# Reading a helical minibinder's interface with a DUF1858 protein

The starting design is an 87-residue minibinder that lays two helices against a DUF1858 domain-containing protein from Methanosarcinales.

Target sequence: MPNNNKITGDMKIEEIVAMYPRSLSIFVRYDVGVDGCRCAPFSSLKEGAMIKGIDLDAILKDLNDLAARIDAKNLKRNEYEYTR

Starting design: HSMAEYIGMIRKFAGMLLAIVLDLLKKGQTDAAERVVNEASDDFKEELLQEAREAGSKEIEREVRRRIDAVKAMLAGIVERHRAAHN

A model of the two together, with the target as the first chain:
């Protein structure tokens, strides 16, 4: 469950944030996708990381760790709904 | 970090969040836009406030809180005005 690798480098940064709003703080920390040049949040994660010289694997790990925590919380909420 | 560095981070956060929110609203995804505004802002505030507390600066803590709350309120207003206009 924790290692589902839901987020990939081919995804657009905006898609990742829409799926996991808390990921925005990660993008600000890495300074990826935050500049307004050429609609930075609408580029792929791989492209954004490459432009900034950021290790794609490092940011992917942080993003997927976050996604796993959020998805686990959502499964718990759905379980409660079923046990009504 | 200095006050100026925190203000810079908040500006980057606000600019990126605004761009994403406007795109979601254009696509008719108003509930998603509201979720993004609330969750991203609350998370970023908590993270920066924790950093400011660890640095021991109540002045920075107050400014960080004030500025992120203002960004959140402005963006929430944009979402709510869009919702009212389309319902």
């Amino acid at each position: 469950m924790p290692n589902n690798n839901k987020i990939t480098g081919d995804m657009k940064i905006e898609e990742i944030v829409a799926m996991y709003p808390r990921s925005l703080s990660i993008f600000v920390r890495y300074d990826v996708g935050v500049d307004g040049c050429r609609c930075a949040p609408f580029s792929s994660l791989k492209e954004g990381a490459m432009i900034k010289g950021i290790d794609l694997d490092a940011i992917l790990k942080d993003l997927n760790d976050l996604a796993a925590r959020i998805d686990a919380k959502n499964l718990k909420r759905n379980e409660y709904e079923y046990t009504r | 970090h200095s006050m100026a560095e925190y203000i810079g981070m908040i500006r980057k956060f606000a600019g990126m969040l605004l761009a994403i929110v406007l795109d979601l609203l254009k696509k008719g995804q108003t509930d998603a836009a509201e979720r993004v505004v609330n969750e991203a802002s609350d998370d970023f505030k908590e993270e920066l406030l924790q950093e400011a507390r660890e640095a021991g600066s109540k002045e920075i803590e107050r400014e960080v809180r004030r500025r992120i709350d203002a960004v959140k309120a402005m963006l929430a207003g944009i979402v709510e005005r869009h919702r009212a206009a389309h319902n």

On the binder's first helix, F13, M16, L17 and I20 cover a mostly nonpolar patch that includes target V17, L24, F27, V28 and P41. Binder K12 and K27 form salt bridges with target D31 and E14, respectively. On the second helix, A40 and F44 add nonpolar contact, while D43 and E47 pair with target R22 and R29.

Every structure and every effect on binding described here comes from a model's predictions, and none is measured. Substitutions are always in the binder, and each design is built from and compared with the baseline, the best design so far.

## K12->M / A19->M / D23->Y

Q: What happens when three first-helix positions become more hydrophobic?

A: The design ranks worse. M12 spreads over the target's surface from V28 to V34, M19 meets target P41 and F42, and Y23 lies against target E14 and F42. The salt bridges to target D31 and E14 both vanish, however, and the added contact apparently does not compensate.

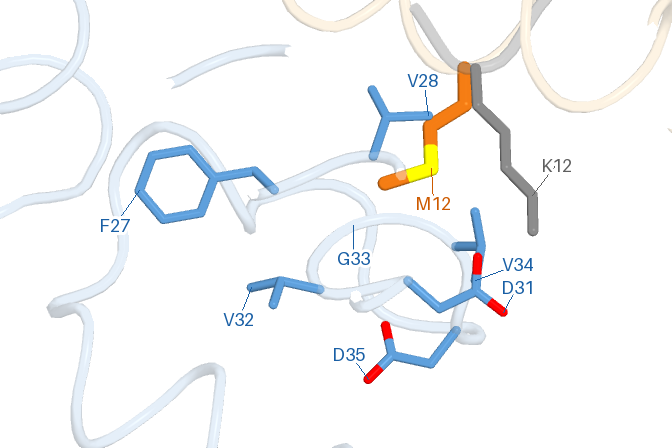
K12->M near target V28, D31 and V34, with the old side chain gray, the new one orange and target residues blue. Only one of the repeated predictions is pictured each time, with dashes for its possible hydrogen bonds; the text follows the consensus of the predictions, so the two can differ.

## M16->W / A19->Q / L24->I

Q: How does a central tryptophan fare alongside two peripheral substitutions?

A: Predicted affinity decreases. W16 reaches target I13, V32 and P41 and hydrogen-bonds to the G33 backbone, but gives up methionine's contact with V34. Binder Q19 only grazes the target, and I24 makes no lasting contact. The contacts offer no clear explanation, and touching more residues is no guarantee of improvement.

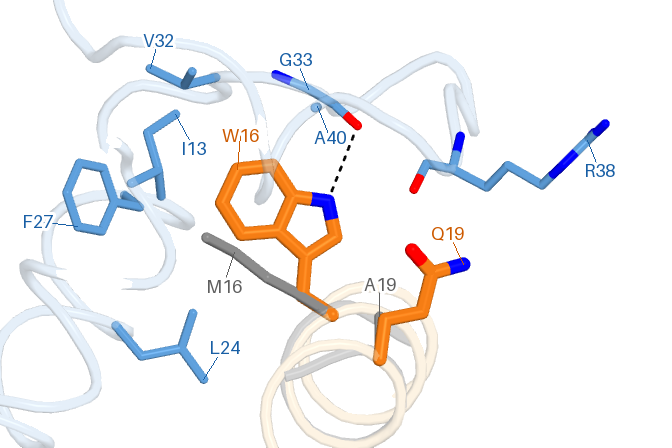
M16->W and A19->Q near target I13, L24, F27, G33 and R38.

## F13->V / L24->P / D43->S

Q: What comes of two smaller side chains and a proline?

A: The combination is predicted to be severely damaging. V13 keeps target L24 but no longer reaches V28. S43 loses the salt bridge to target R22 and the hydrogen bond to S25. Proline, lacking a backbone amide hydrogen, may also disturb the first helix. Any of the three could contribute.

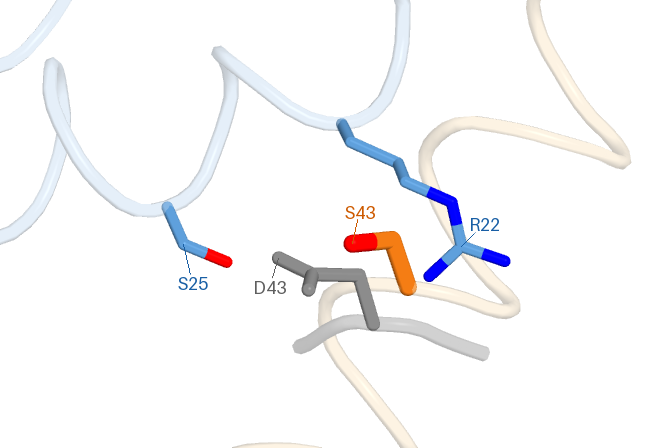
D43->S beside target R22 and S25.

## I20->S / D43->Q / E47->R

Q: How does the design respond to altered polarity on both helices?

A: It ranks far worse, and the model cannot place it reliably. In the baseline, I20 fits among target E14, V17 and P41, a space serine would probably underfill. Q43 removes a charge that complements target R22, and R47 would bring a positive charge toward target R29.

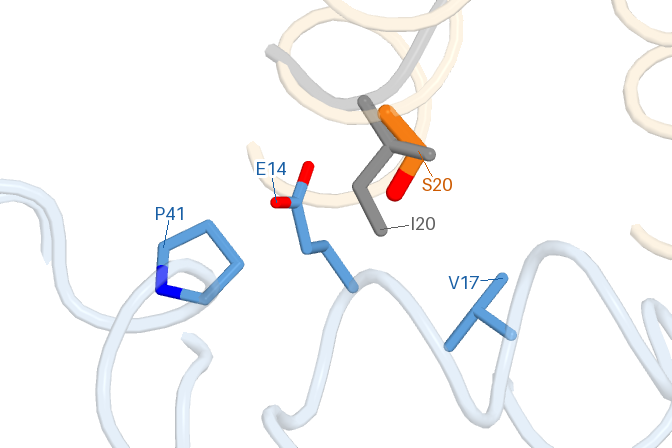
I20->S, laid onto the earlier design's pose, near target E14, V17 and P41.

## M16->N / D23->K / V36->W

Q: What follows from an amide, a charge reversal and a large ring?

A: Predicted affinity decreases sharply, with no dependable binding arrangement. Polar asparagine seems a poor replacement for M16 against target L24, F27 and V34, and tryptophan may crowd target P21 where V36 sits. K23 could in principle complement target E14, but its own effect is hidden.

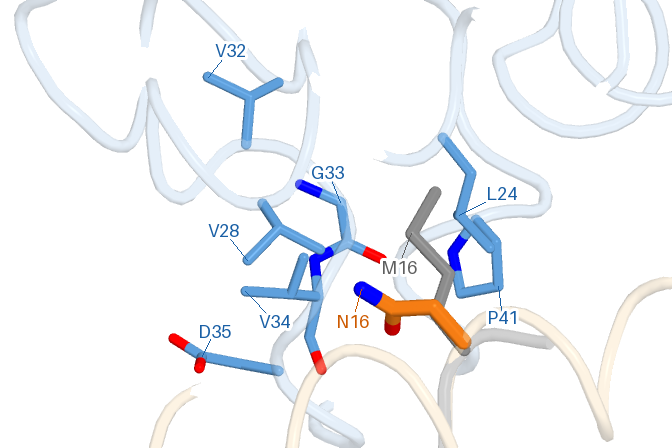
M16->N, laid onto the earlier design's pose, near target L24, V28, G33 and V34.

## M16->W / L17->A / V36->F

Q: What if bulk is redistributed among three nonpolar positions?

A: This design ranks far worse, and its position on the target is uncertain. All three original residues touch the target: M16 and L17 at L24, and V36 at P21. Enlarging two while trimming the third plausibly spoils the fit, even though all remain nonpolar.

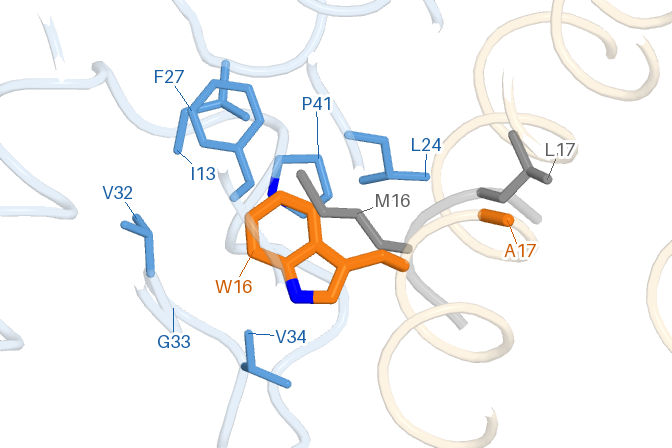
M16->W and L17->A near target I13, L24, F27 and V34.

## K12->E / L24->T / R35->Q

Q: What is the effect of replacing two basic residues and a leucine?

A: Predicted affinity decreases steeply, and no trustworthy complex emerges. Binder L24 and R35 only brush target A18 and P21. That makes E12 the likeliest suspect, since it would replace a salt bridge to target D31 with repulsion, but this design does not isolate it.

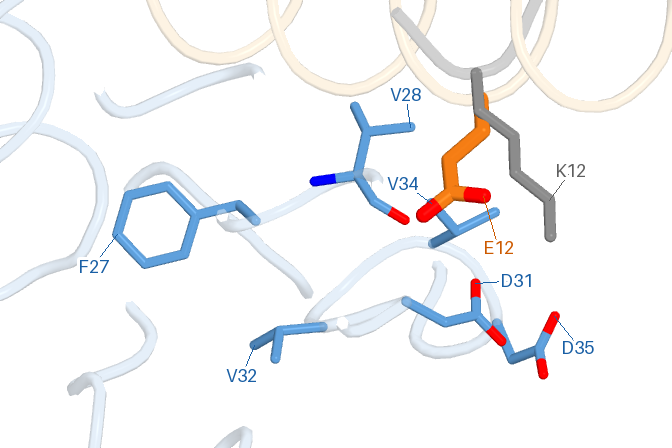
K12->E near target V28, D31 and V34.

## D23->H

Q: What does histidine do in place of this first-helix aspartate?

A: The design ranks better and becomes the baseline. D23 sits close to target E14, acid beside acid. Histidine removes that pairing while keeping contact with target F42, which suits a ring. The gain comes despite losing the salt bridge from binder K27 to target E14, so relief of repulsion is a reasonable inference.

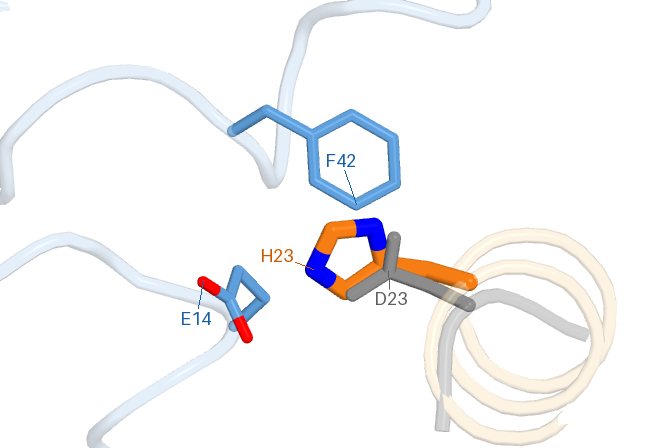
D23->H beside target E14 and F42.

## A32->M

Q: Does a longer side chain at this second-helix position matter?

A: The substitution is predicted to be tolerated, ranking about the same, and is not kept. A32 makes no consistent target contact, and methionine just skims target A18. A salt bridge that the baseline shows between binder E51 and target R29 disappears without evident net cost.

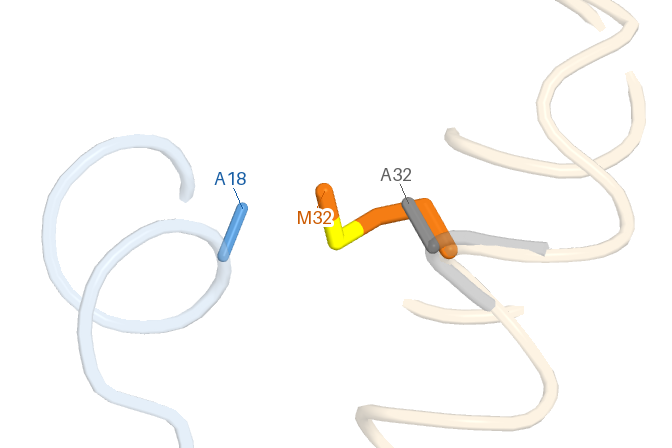
A32->M near target A18.

## F13->I / A19->E / H23->N

Q: How do isoleucine, glutamate and asparagine fare in the first helix?

A: Together they are predicted to be highly damaging. I13 touches target V28 instead of L24, E19 adds target R38, and N23 retains target F42. The binder's K27 salt bridge returns, but F44 loses target S25 and E51 loses target R29. Changes on both helices suggest a shift in how the binder sits.

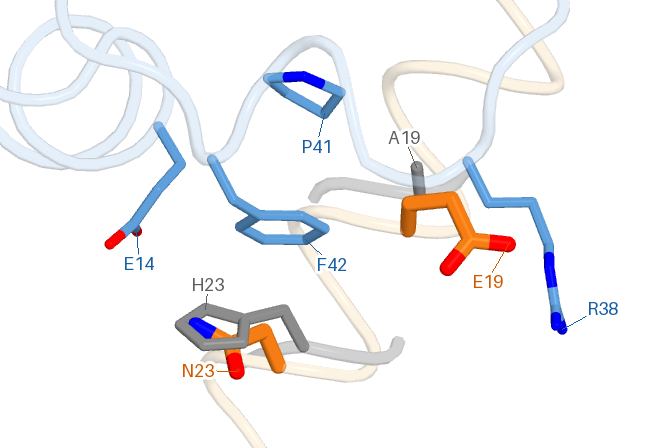
A19->E and H23->N near target E14, R38, P41 and F42.

## K12->L

Q: What happens with leucine alone at position 12?

A: Predicted affinity decreases. Leucine touches target V28 but gives up lysine's salt bridge to D31 and its contact with V34. Binder M9 and F13 also gain target V28, while M16 loses target G33 and V34. The binder appears to lose its hold on this target loop.

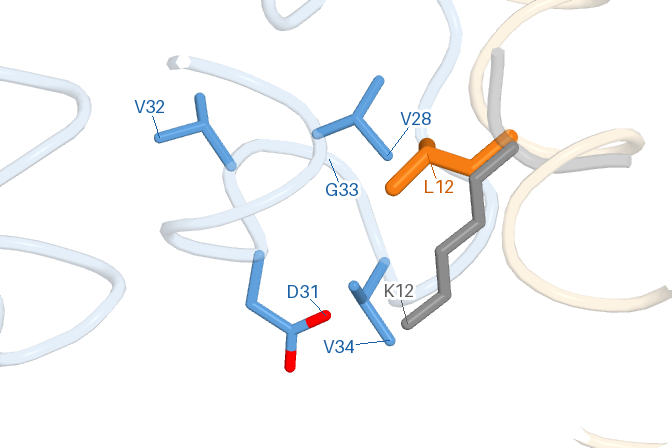
K12->L near target V28, D31 and V34.

## I20->P / L24->F / R35->L

Q: What results from a proline and two nonpolar replacements?

A: The design ranks far worse, with no credible placement. Proline removes I20's side chain from target V17 and P41 and may kink the helix. Leucine cannot make the hydrogen bond that binder R35 now offers the target A18 backbone. The role of F24, at the interface's edge, is unresolved.

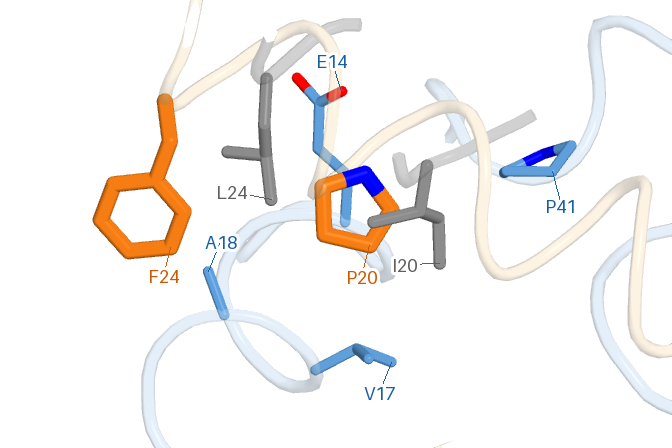
I20->P and L24->F near target E14, V17, A18 and P41.

## F13->N / A19->M / R35->K

Q: How do an amide, a methionine and a different basic residue combine?

A: Predicted affinity decreases greatly. N13 has only faint contact with target L24 and V28, and M19 trades target F42 for R38 and P41. K35 keeps target P21 but loses the hydrogen bond to A18. Binder F44 also leaves target S25 and V28, and E51 leaves R29, so removing F13's ring may unsettle the second helix too.

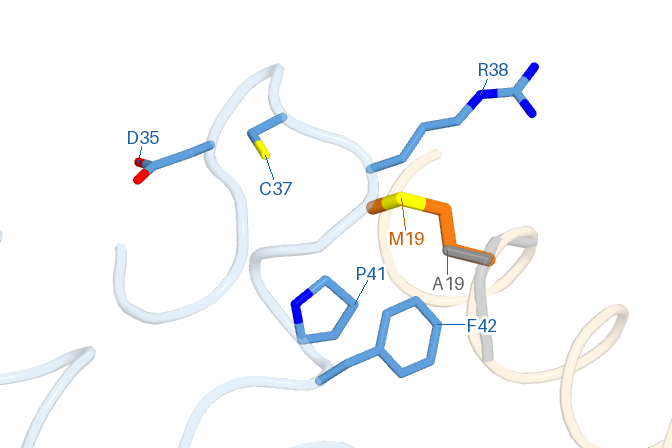
A19->M near target R38, P41 and F42.

## G15->R / Q29->E / D43->N

Q: What do substitutions spread over both helices and their connecting loop produce?

A: They are predicted to be advantageous, and all three enter the baseline. N43 exchanges aspartate's salt bridge to target R22 and hydrogen bond to S25 for hydrogen bonds to R22's side chain and backbone. R15 lightly touches target V34 and D35, E29 stays off the interface, and binder F13 regains target V28. Replacing glycine may also steady the helix, but no single substitution can take the credit.

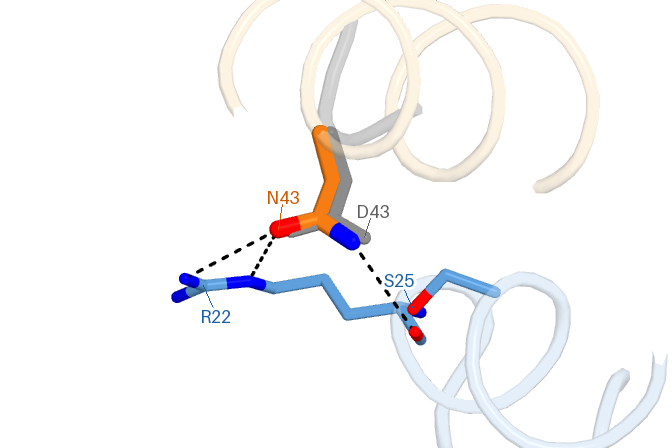
D43->N beside target R22 and S25.

## M3->L

Q: Does exchanging nonpolar residues near the binder's N-terminus have an effect?

A: Predicted affinity is essentially unchanged, and the baseline stays. Neither side chain makes sustained contact with the target, which fits the neutral result.

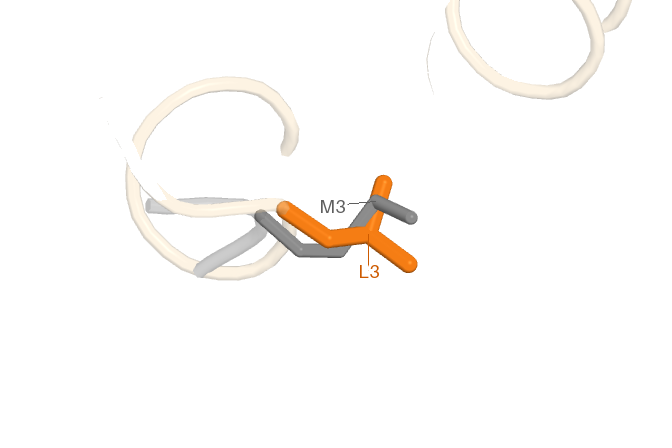
M3->L, with no target residue close enough to be drawn.

## K12->M

Q: How does methionine at position 12 fare by itself?

A: It ranks worse. Methionine resembles lysine in reach, keeping target V34 and adding V28, but cannot pair with D31. Taken with the leucine result, this points to the positive charge as lysine's important feature.

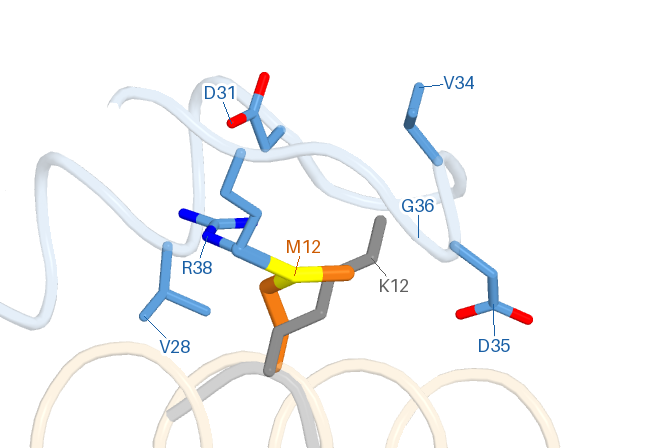
K12->M near target V28, D31 and V34.

## A40->E

Q: What does glutamate do at this second-helix alanine?

A: Predicted affinity decreases drastically, and the model finds no convincing complex. A40 nestles against target P21 and L24. Although target R22 is nearby, glutamate would probably force a longer, charged side chain into a tight nonpolar contact.

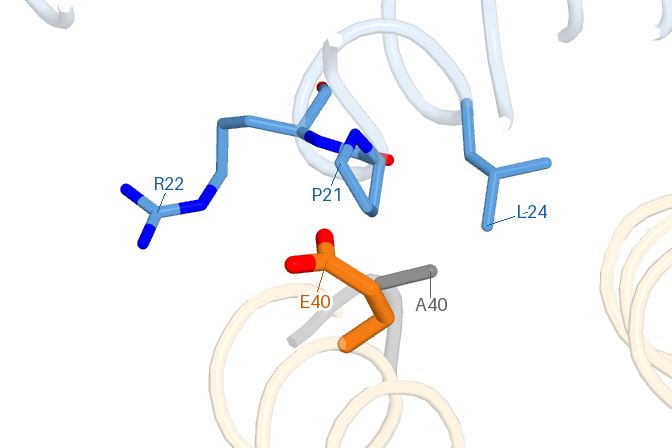
A40->E near target P21, R22 and L24.

## A40->W

Q: And what does tryptophan do at the same position?

A: It too ranks far worse, with its placement left unresolved. Since an acidic and an aromatic replacement both fare badly, size is the simplest shared explanation: target P21 and L24 seem to leave little room beyond a methyl group.

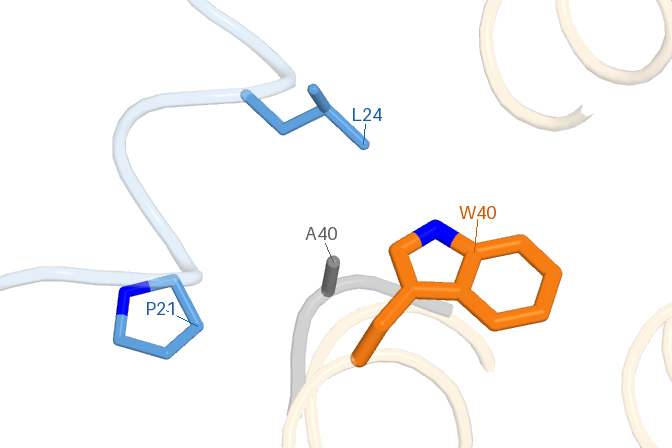
A40->W near target P21 and L24.

## What this target wants from a binder

The best design carries G15->R / D23->H / Q29->E / D43->N. It ranks far better than the start, and its interface is predicted with confidence.

Final design: HSMAEYIGMIRKFARMLLAIVLHLLKKGETDAAERVVNEASDNFKEELLQEAREAGSKEIEREVRRRIDAVKAMLAGIVERHRAAHN

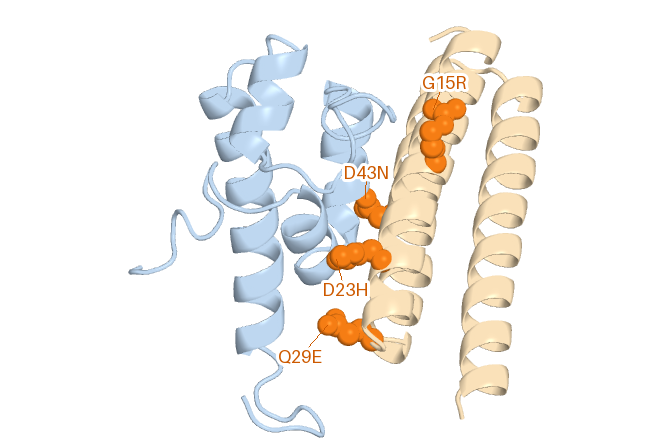
The whole final complex, with the target pale blue, the binder pale orange and side chains that differ from the start as orange spheres.

The predictions favor a well-fitted nonpolar center, with binder F13, M16, L17, I20 and F44 covering target V17, L24, F27, V28 and P41. Support for the first four comes from combined substitutions, and for F44 from contacts alone. Single substitutions give firmer guidance: keep a positive K12 facing target D31, keep a small A40 against target P21 and L24, and prefer histidine to aspartate at position 23, beside target E14 and F42.

Around that center, the favored design uses matched polar groups. Binder R35 hydrogen-bonds to the target A18 backbone, N43 to target R22, and E47 to target S25, while E47 and E51 both pair with target R29.

The predictions argue against bulk at position 40, trading K12's charge for nonpolar contact, and placing an acid at position 23. More tentatively, they disfavor prolines in the first helix and smaller or polar residues in the nonpolar center.